# Fitting a nanobody to the strands of LptC

The site on LptC, a periplasmic protein of the lipopolysaccharide export system, here from Bacteroidota, poses a problem of mixed chemistry. Its strands display aromatic and aliphatic side chains right beside charged and polar ones, so a binder has to cover greasy surface without stranding groups that need water or a hydrogen bond partner. All structures and binding effects described here are computed, not measured.

Target sequence: MNRHFKNITQCYTRILLPGFVFLTVLGTAACKNDPKEIDRLVSKSNMQQDIAHDVTIIFSKNGKARARLFATEFVRNEIAKPPFTDIKKGMKMEFFDDSLHVESTLTAKYARYYEKQGNILIRDSIVVVNKKGEKLQTQELVYNQGIKKFYTEKFVRITTTTQVMFGDGLEANEDFTWYEIKHPKGIIQVDKAELPD

Starting nanobody: QVKLEESGGGLVQAGGSLRLSCAASGRSISTYIMGWFRQTPGKERELVAAISGSGRSTHYADSVKGRFTISRDNAKSTVYLQMNSLKPEDTAVYYCAAFDLRTFYDYWGPGTQVTVSS

Co-folded model of the target and the binder:
């Protein structure tokens, strides 16, 4: 079993997500809990990029874990202005309630994190599922630390237990316990046989 | 893997009618929500009509209510848009879409042009 990039890189990555500055403290502790902490890719990256594999990051707020990110590959670009970190091989983010149970899960194929700005641009096959079984799909989602919200202006589809809602644009809080479609465009009732369990 | 192909587009005079068809192949679409979308150059794609897998629930954009009718024939894996009382503002590329609620994967056709002359 190859462990990917060492704890130092995972800890750097936690620090490089300024939308969760307070979460960085617990992120360091979570790096210690990851059994896959060995892989070292620094010398394999091109001169201008750092690559880490199988990264797990814990985001904390006020000393409590709020979210956990899994990514197969992190690519840090220090030369770009502004610098960013790319996730091009998929990501999963879990958001916790106050009891550390998973409240919602986000998956996507691509993300770009701008550490100084505190923004995360998420794209491609975005699916958010909360513990009520409600699901959001869209093609682009932005996290902005300054307003502590996710938003998009793109087409969204939300599937609930009884209906599918379509719209343009959405705003949501950090753990996806609340969301609002900006411009609702349609609603369809669905039969129970058409819904996932 | 679902492949969608639209047909029935073309040029029609204002007040006329067209029927669009969307044929699906590859997998059954009987449980998918099917939709018709349209797009004019420089604008965002807009939902025109949608229909549930069973056909029991439909939705229409306000701009087409009473003029357009969506229907489906699951035995033929085909979805229809009957467009009556066409207006020049209905001119657009019309796209068929299939929404798989189980996997959340969406399928889109290549589109068909509808042009309504005044």
């Amino acid at each position: 079993m190859n462990r990917h990039f060492k704890n130092i890189t995972q800890c750097y990555t936690r620090i490089l997500l300024p939308g969760f500055v307070f979460l960085t403290v617990l992120g360091t502790a979570a790096c210690k809990n990851d059994p896959k902490e060995i892989d070292r890719l620094v010398s394999k990256s091109n001169m201008q990029q750092d690559i880490a594999h199988d990264v797990t990051i814990i985001f904390s707020k006020n000393g409590k874990a709020r979210a956990r990110l899994f990514a197969t590959e992190f690519v840090r670009n220090e030369i770009a202005k502004p610098p960013f970190t790319d996730i091009k091989k998929g990501m999963k983010m879990e958001f916790f309630d106050d009891s550390l149970h998973v409240e919602s899960t986000l998956t996507a194929k691509y993300a770009r994190y701008y550490e100084k700005q505190g923004n995360i641009l998420i794209r491609d096959s975005i699916v958010v599922v909360n513990k009520k079984g409600e699901k959001l799909q869209t093609q682009e989602l932005v996290y902005n630390q300054g307003i502590k919200k996710f938003y998009t202006e793109k087409f969204v589809r939300i599937t609930t237990t009884t209906q599918v809602m379509f719209g343009d644009g959405l705003e949501a809080n950090e753990d996806f316990t609340w969301y609002e479609i900006k411009h609702p465009k349609g609603i369809i009732q669905v039969d129970k046989a058409e819904l996932p369990d | 893997q679902v492949k969608l192909e639209e047909s029935g587009g073309g040029l029609v005079q204002a007040g006329g009618s067209l029927r669009l068809s969307c044929a699906a192949s590859g997998r059954s679409i009987s449980t998918y929500i099917m939709g018709w979308f349209r797009q004019t150059p420089g604008k965002e794609r807009e939902l025109v009509a949608a229909i549930s897998g069973s056909g029991r629930s439909t939705h229409y954009a306000d701009s087409v209510k009473g003029r357009f009718t969506i229907s489906r024939d699951n035995a033929k894996s085909t979805v229809y848009l009957q467009m009556n009382s066409l207006k020049p503002e209905d001119t657009a590329v019309y796209y068929c879409a299939a929404f798989d609620l189980r996997t959340f994967y969406d399928y889109w056709g290549p589109g068909t042009q509808v042009t309504v002359s005044s």

Numbering is sequential along each chain and follows no antibody scheme. The nanobody ends at residue 118, and every higher number below belongs to the target. Each variant is made from the template, meaning the best design so far.

## CDR2 and the base of CDR3

The CDR2 swap G53Q is computed to be unfavorable, and the starting design remains the template. The glycine makes a backbone hydrogen bond to target E194, whereas the glutamine variant cannot be placed reliably on LptC. The loop may need glycine's small size or flexibility, but there are no new contacts to check that against.

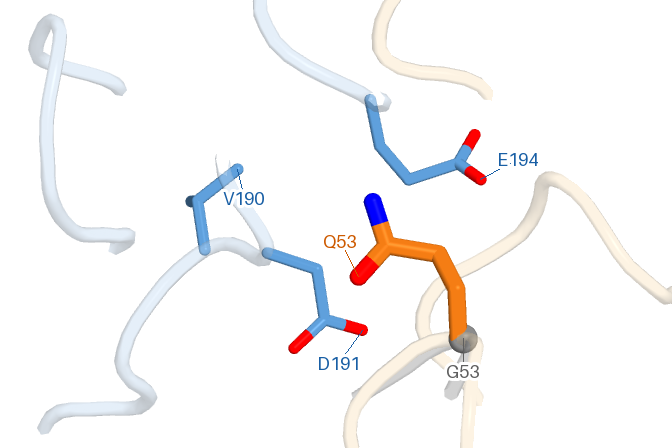
G53Q near target V190, D191 and E194, with the old side chain in gray, the new one in orange and target residues in blue. These views use one predicted model apiece and draw its polar contacts as dashes; some don't hold up in repeat predictions, and the text doesn't count them.

F99Y, in CDR3, is computed to be favorable and becomes the template. Phenylalanine lies against target R157 and F166. Tyrosine keeps R157, trades F166 for V164, and hydrogen bonds to target Q137 and T159. Binder L101 loses its contact with V164, and binder F104 its packing against Q137. The hydroxyl probably outweighs those losses by satisfying polar groups next to the ring.

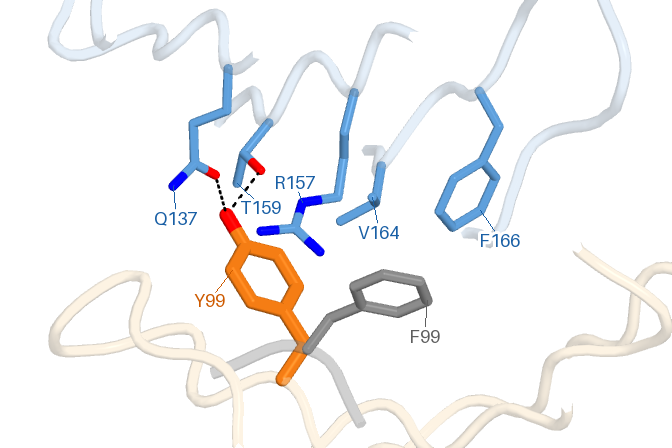
F99Y with target Q137, R157, T159, V164 and F166.

Together, T31I, Y99P and D106P are computed to be strongly unfavorable and are discarded. In the template, T31 touches target E194, Y99 makes its hydrogen bonds, and D106 forms a salt bridge with target R157. The variant gives no trustworthy binding geometry. Proline can supply neither of the polar side-chain interactions and may distort CDR3, though the blame cannot be divided among the swaps.

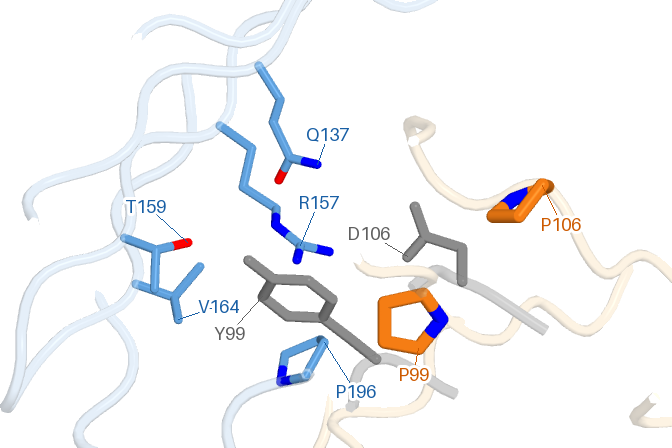
Y99P and D106P with target Q137, R157, T159, V164 and P196.

Back in CDR2, H59W is computed to be favorable and is kept. Like histidine, tryptophan rests on target K185 and G186 and hydrogen bonds to the K185 backbone, but it also reaches target F166. The indole plausibly helps by covering more nonpolar surface while still offering an NH donor.

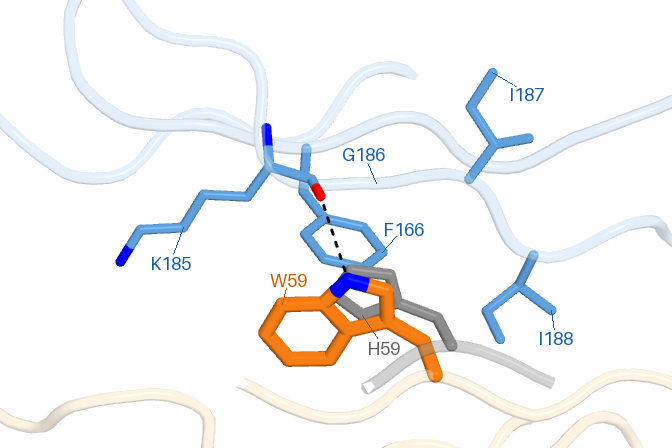
H59W beside target F166 and the stretch from K185 to I188.

## Around target Q189 and K135

The combination of G53S, S57D and F104W is computed to be unfavorable, so the template stands. On contacts alone it looks attractive. Binder S53 hydrogen bonds to target D191 as well as E194, and its neighbors S52 and S54 gain bonds to D191. Binder D57 keeps serine's contacts with target Q189 and adds I188, while W104 stays on target K135 and exchanges T159 for V129. Against that, binder T31 loses E194 and W59 loses F166. These changes do not clearly explain the result, although an aspartate near acidic D191 could be costly.

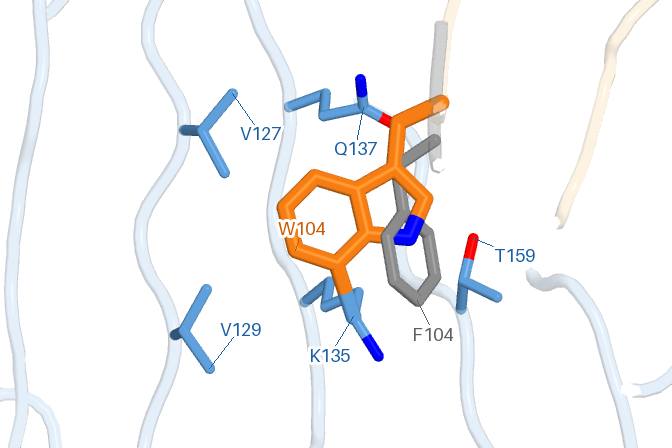
F104W among target V127, V129, K135, Q137 and T159.

A50P with S52N is computed to be favorable, and both enter the template. Proline extends alanine's contact with target I188 to F166. Where serine only grazed the target, asparagine sits against I188 and hydrogen bonds to the Q189 backbone. The surroundings adjust too: binder F37 meets target F155, while I33 leaves V164 and I188, and W59 leaves F166. Better coverage of the hydrophobic patch and a new bond to the strand are both reasonable explanations, and neither swap is tested alone.

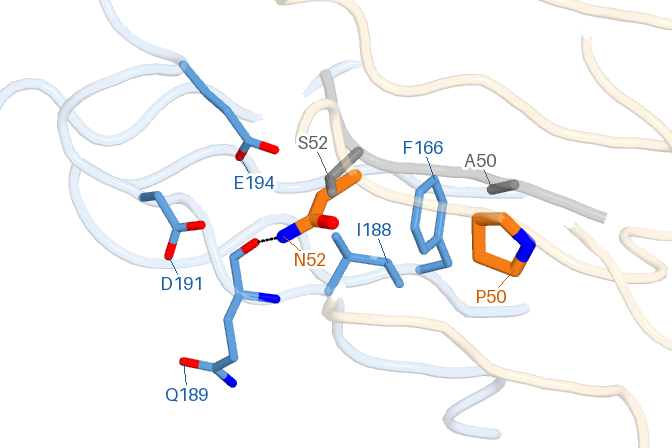
A50P and S52N with target F166, I188, Q189, D191 and E194.

The single swap F104L is computed to be favorable and is carried forward. Leucine preserves the packing against target K135 and the backbone hydrogen bond to Q137. It gives up target T159, which binder L101 takes over, and binder I33 regains V164. The ring seems dispensable here, and a smaller side chain may let its neighbors settle more comfortably.

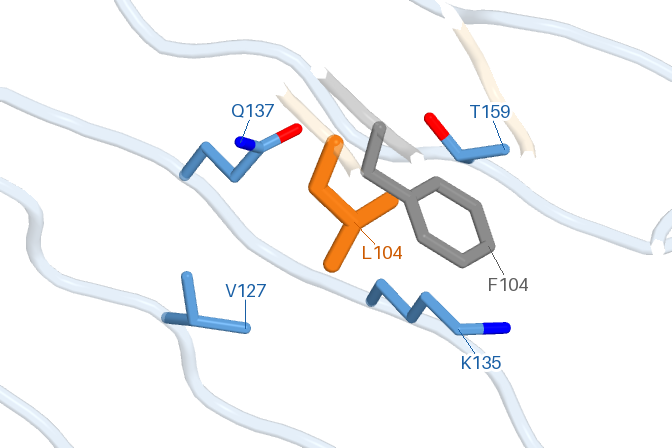
F104L with target V127, K135, Q137 and T159.

Restoring starting residues through P50A, W59H and Y99F is computed to be strongly unfavorable, and the variant is dropped. Alanine loses target F166, histidine retains the K185 backbone bond and adds I188, and phenylalanine forfeits the hydrogen bonds to Q137 and T159. The result agrees with the earlier gains at these positions, without showing which reversal costs most.

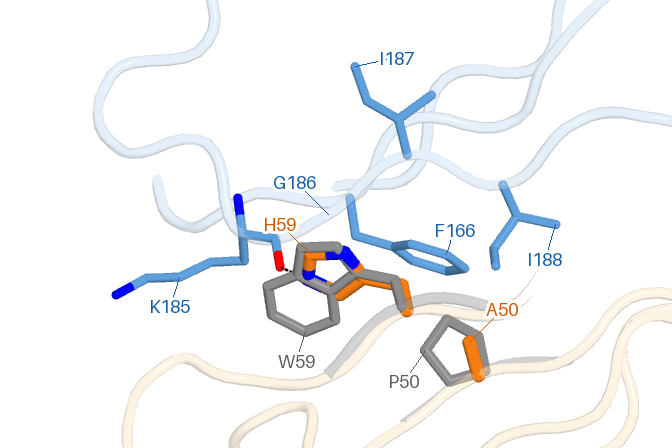
W59H and P50A with target F166, K185, G186, I187 and I188.

A variant carrying N52S, R102G and L104R is computed to be strongly unfavorable and is set aside. In the current template, N52 bonds to both the target Q189 backbone and D191. Serine does neither, and binder S54 also loses its hold on D191. Glycine at 102 gives up a bond to the target A193 backbone and most of the contact with P196. Arginine at 104 keeps leucine's contacts but brings a positive charge beside target K135. The weakened CDR2 network and that charge pairing are both suspects.

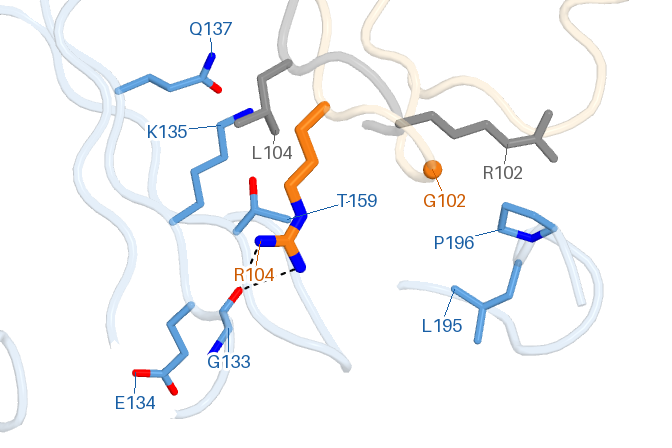
L104R and R102G with target residues including K135, Q137, T159 and P196.

## The surface around target R157

On its own, Y99S is computed to be unfavorable, and tyrosine stays. Serine hydrogen bonds to target R157, but loses the bonds to Q137 and T159 and the packing against R157 and V164. A hydroxyl alone appears insufficient: the ring probably both fills the space and carries that group to its partners.

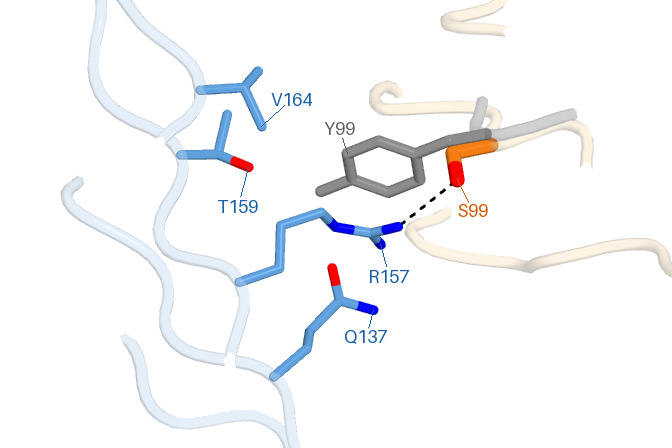
Y99S with target Q137, R157, T159 and V164.

Pairing W59I with Y99R is computed to be strongly unfavorable, so neither is retained. Isoleucine contacts target F166, G186 and I188, but its side chain cannot make tryptophan's bond to the K185 backbone. Arginine still bonds to target Q137, yet loses T159 and sits close to positively charged K135 and R157. Repulsion is a likely contributor, though its share is not isolated.

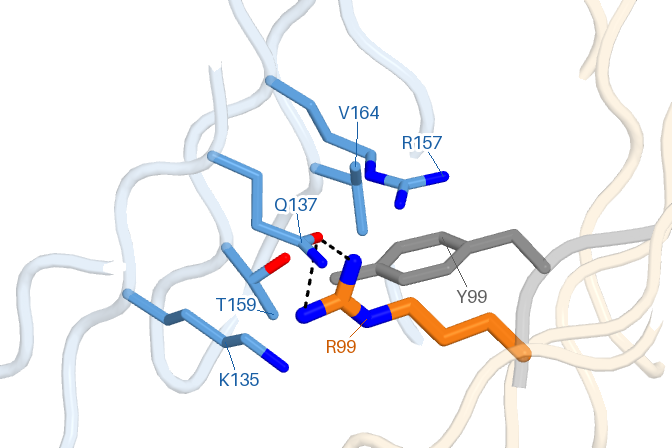
Y99R among target K135, Q137, R157, T159 and V164.

G53H and D106W together are computed to be strongly unfavorable, leaving the template unchanged. Each replaces a polar interaction with simple packing. Histidine leans on target E194 without glycine's backbone bond, and tryptophan lies against R157 without aspartate's salt bridge. Binder T31 and F37 also lose E194 and F155, respectively. Added bulk seems a poor substitute for the original pairings.

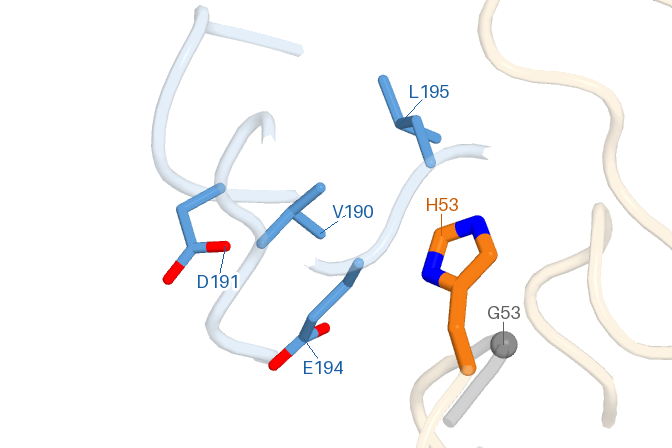
G53H near target V190, D191, E194 and L195.

## The rim and the CDR3 face

In CDR1, S28T is computed to be essentially neutral and is not adopted. Neither serine nor threonine makes a lasting contact with LptC, so the extra methyl presumably has little to act on. Binder S57 picks up target I188, with no evident benefit.

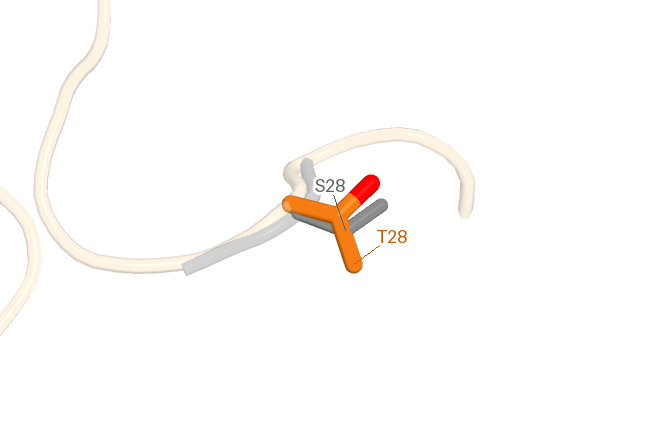
S28T, with no target residue close enough to be drawn.

The set I51L, R102G and Y105E is computed to be favorable and becomes the template. Position 51 only brushes target I188 with either side chain, position 105 has no persistent partner before or after, and G102 loses arginine's bond to the target A193 backbone and most of its contact with P196. The swapped residues' own contacts therefore do not explain the gain.

The effect may be indirect. Binder W59 gains target F166 and I187 while releasing its K185 backbone bond, S57 gains I188, and T31 loses E194. Lowering the binder's positive charge might also suit this basic face. R102G appeared in a strongly unfavorable combination earlier, which shows how little a grouped result says about any one member.

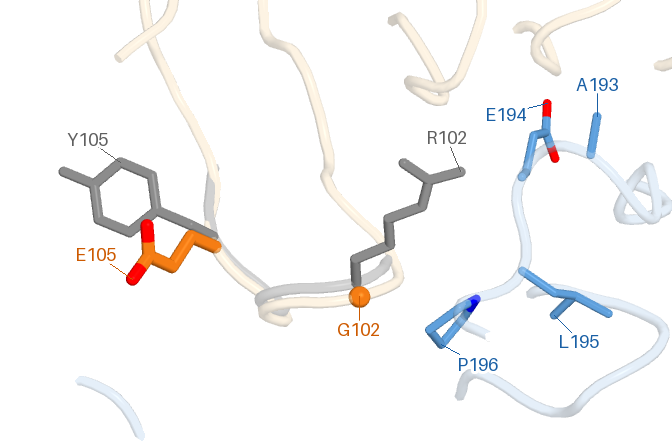
R102G and Y105E with target A193, E194, L195 and P196.

Y99D is computed to be strongly unfavorable and is rejected. Aspartate forms a salt bridge with target K135, but abandons tyrosine's bonds to Q137 and T159 and its packing against R157. Along CDR3, L101 loses T159 and L104 loses its backbone bond to Q137, while T103 and L104 find target K135 and V127, respectively. Complementary charge apparently cannot replace tyrosine's reach and shape.

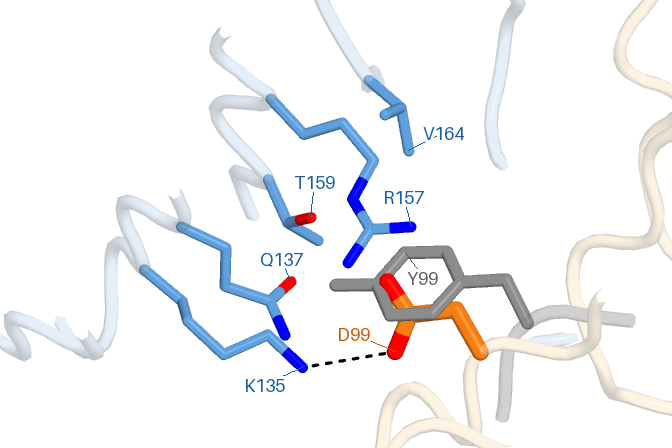
Y99D among target K135, Q137, R157, T159 and V164.

## The whole interface

The best design carries A50P, I51L, S52N, H59W, F99Y, R102G, F104L and Y105E. It is computed to be far more favorable than the starting nanobody, and its interface is predicted with confidence.

Final sequence: QVKLEESGGGLVQAGGSLRLSCAASGRSISTYIMGWFRQTPGKERELVAPLNGSGRSTWYADSVKGRFTISRDNAKSTVYLQMNSLKPEDTAVYYCAAYDLGTLEDYWGPGTQVTVSS

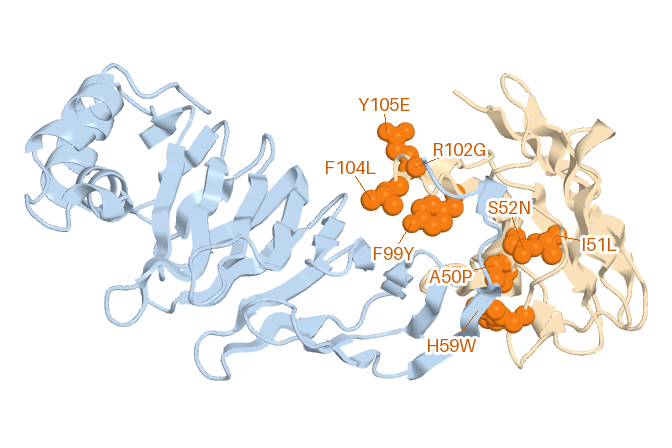
The final complex, with the target in pale blue, the binder in pale orange and side chains that differ from the start as orange spheres.

The predictions most clearly favor tyrosine at binder position 99, with its ring against target R157 and its hydroxyl within reach of Q137 and T159. Phenylalanine, serine and aspartate each fare worse in direct comparisons. Single swaps also support tryptophan at 59, which covers target F166 and the neighboring strand, and leucine over phenylalanine at 104, beside target K135.

With less certainty, because the evidence comes from combined swaps, they favor proline at 50 over the target F166 and I188 patch, asparagine at 52 to bond with Q189 and D191, and aspartate at 106 to pair with R157. Binder I33, L47 and L101 supply further nonpolar contact, and framework E44 pairs with target K154, though none of these was varied.

The predictions argue against replacing glycine at 53 and, more tentatively, against prolines at 99 and 106 or positive charges at 99 and 104. What they favor on this target is nonpolar coverage that keeps the nearby polar groups paired.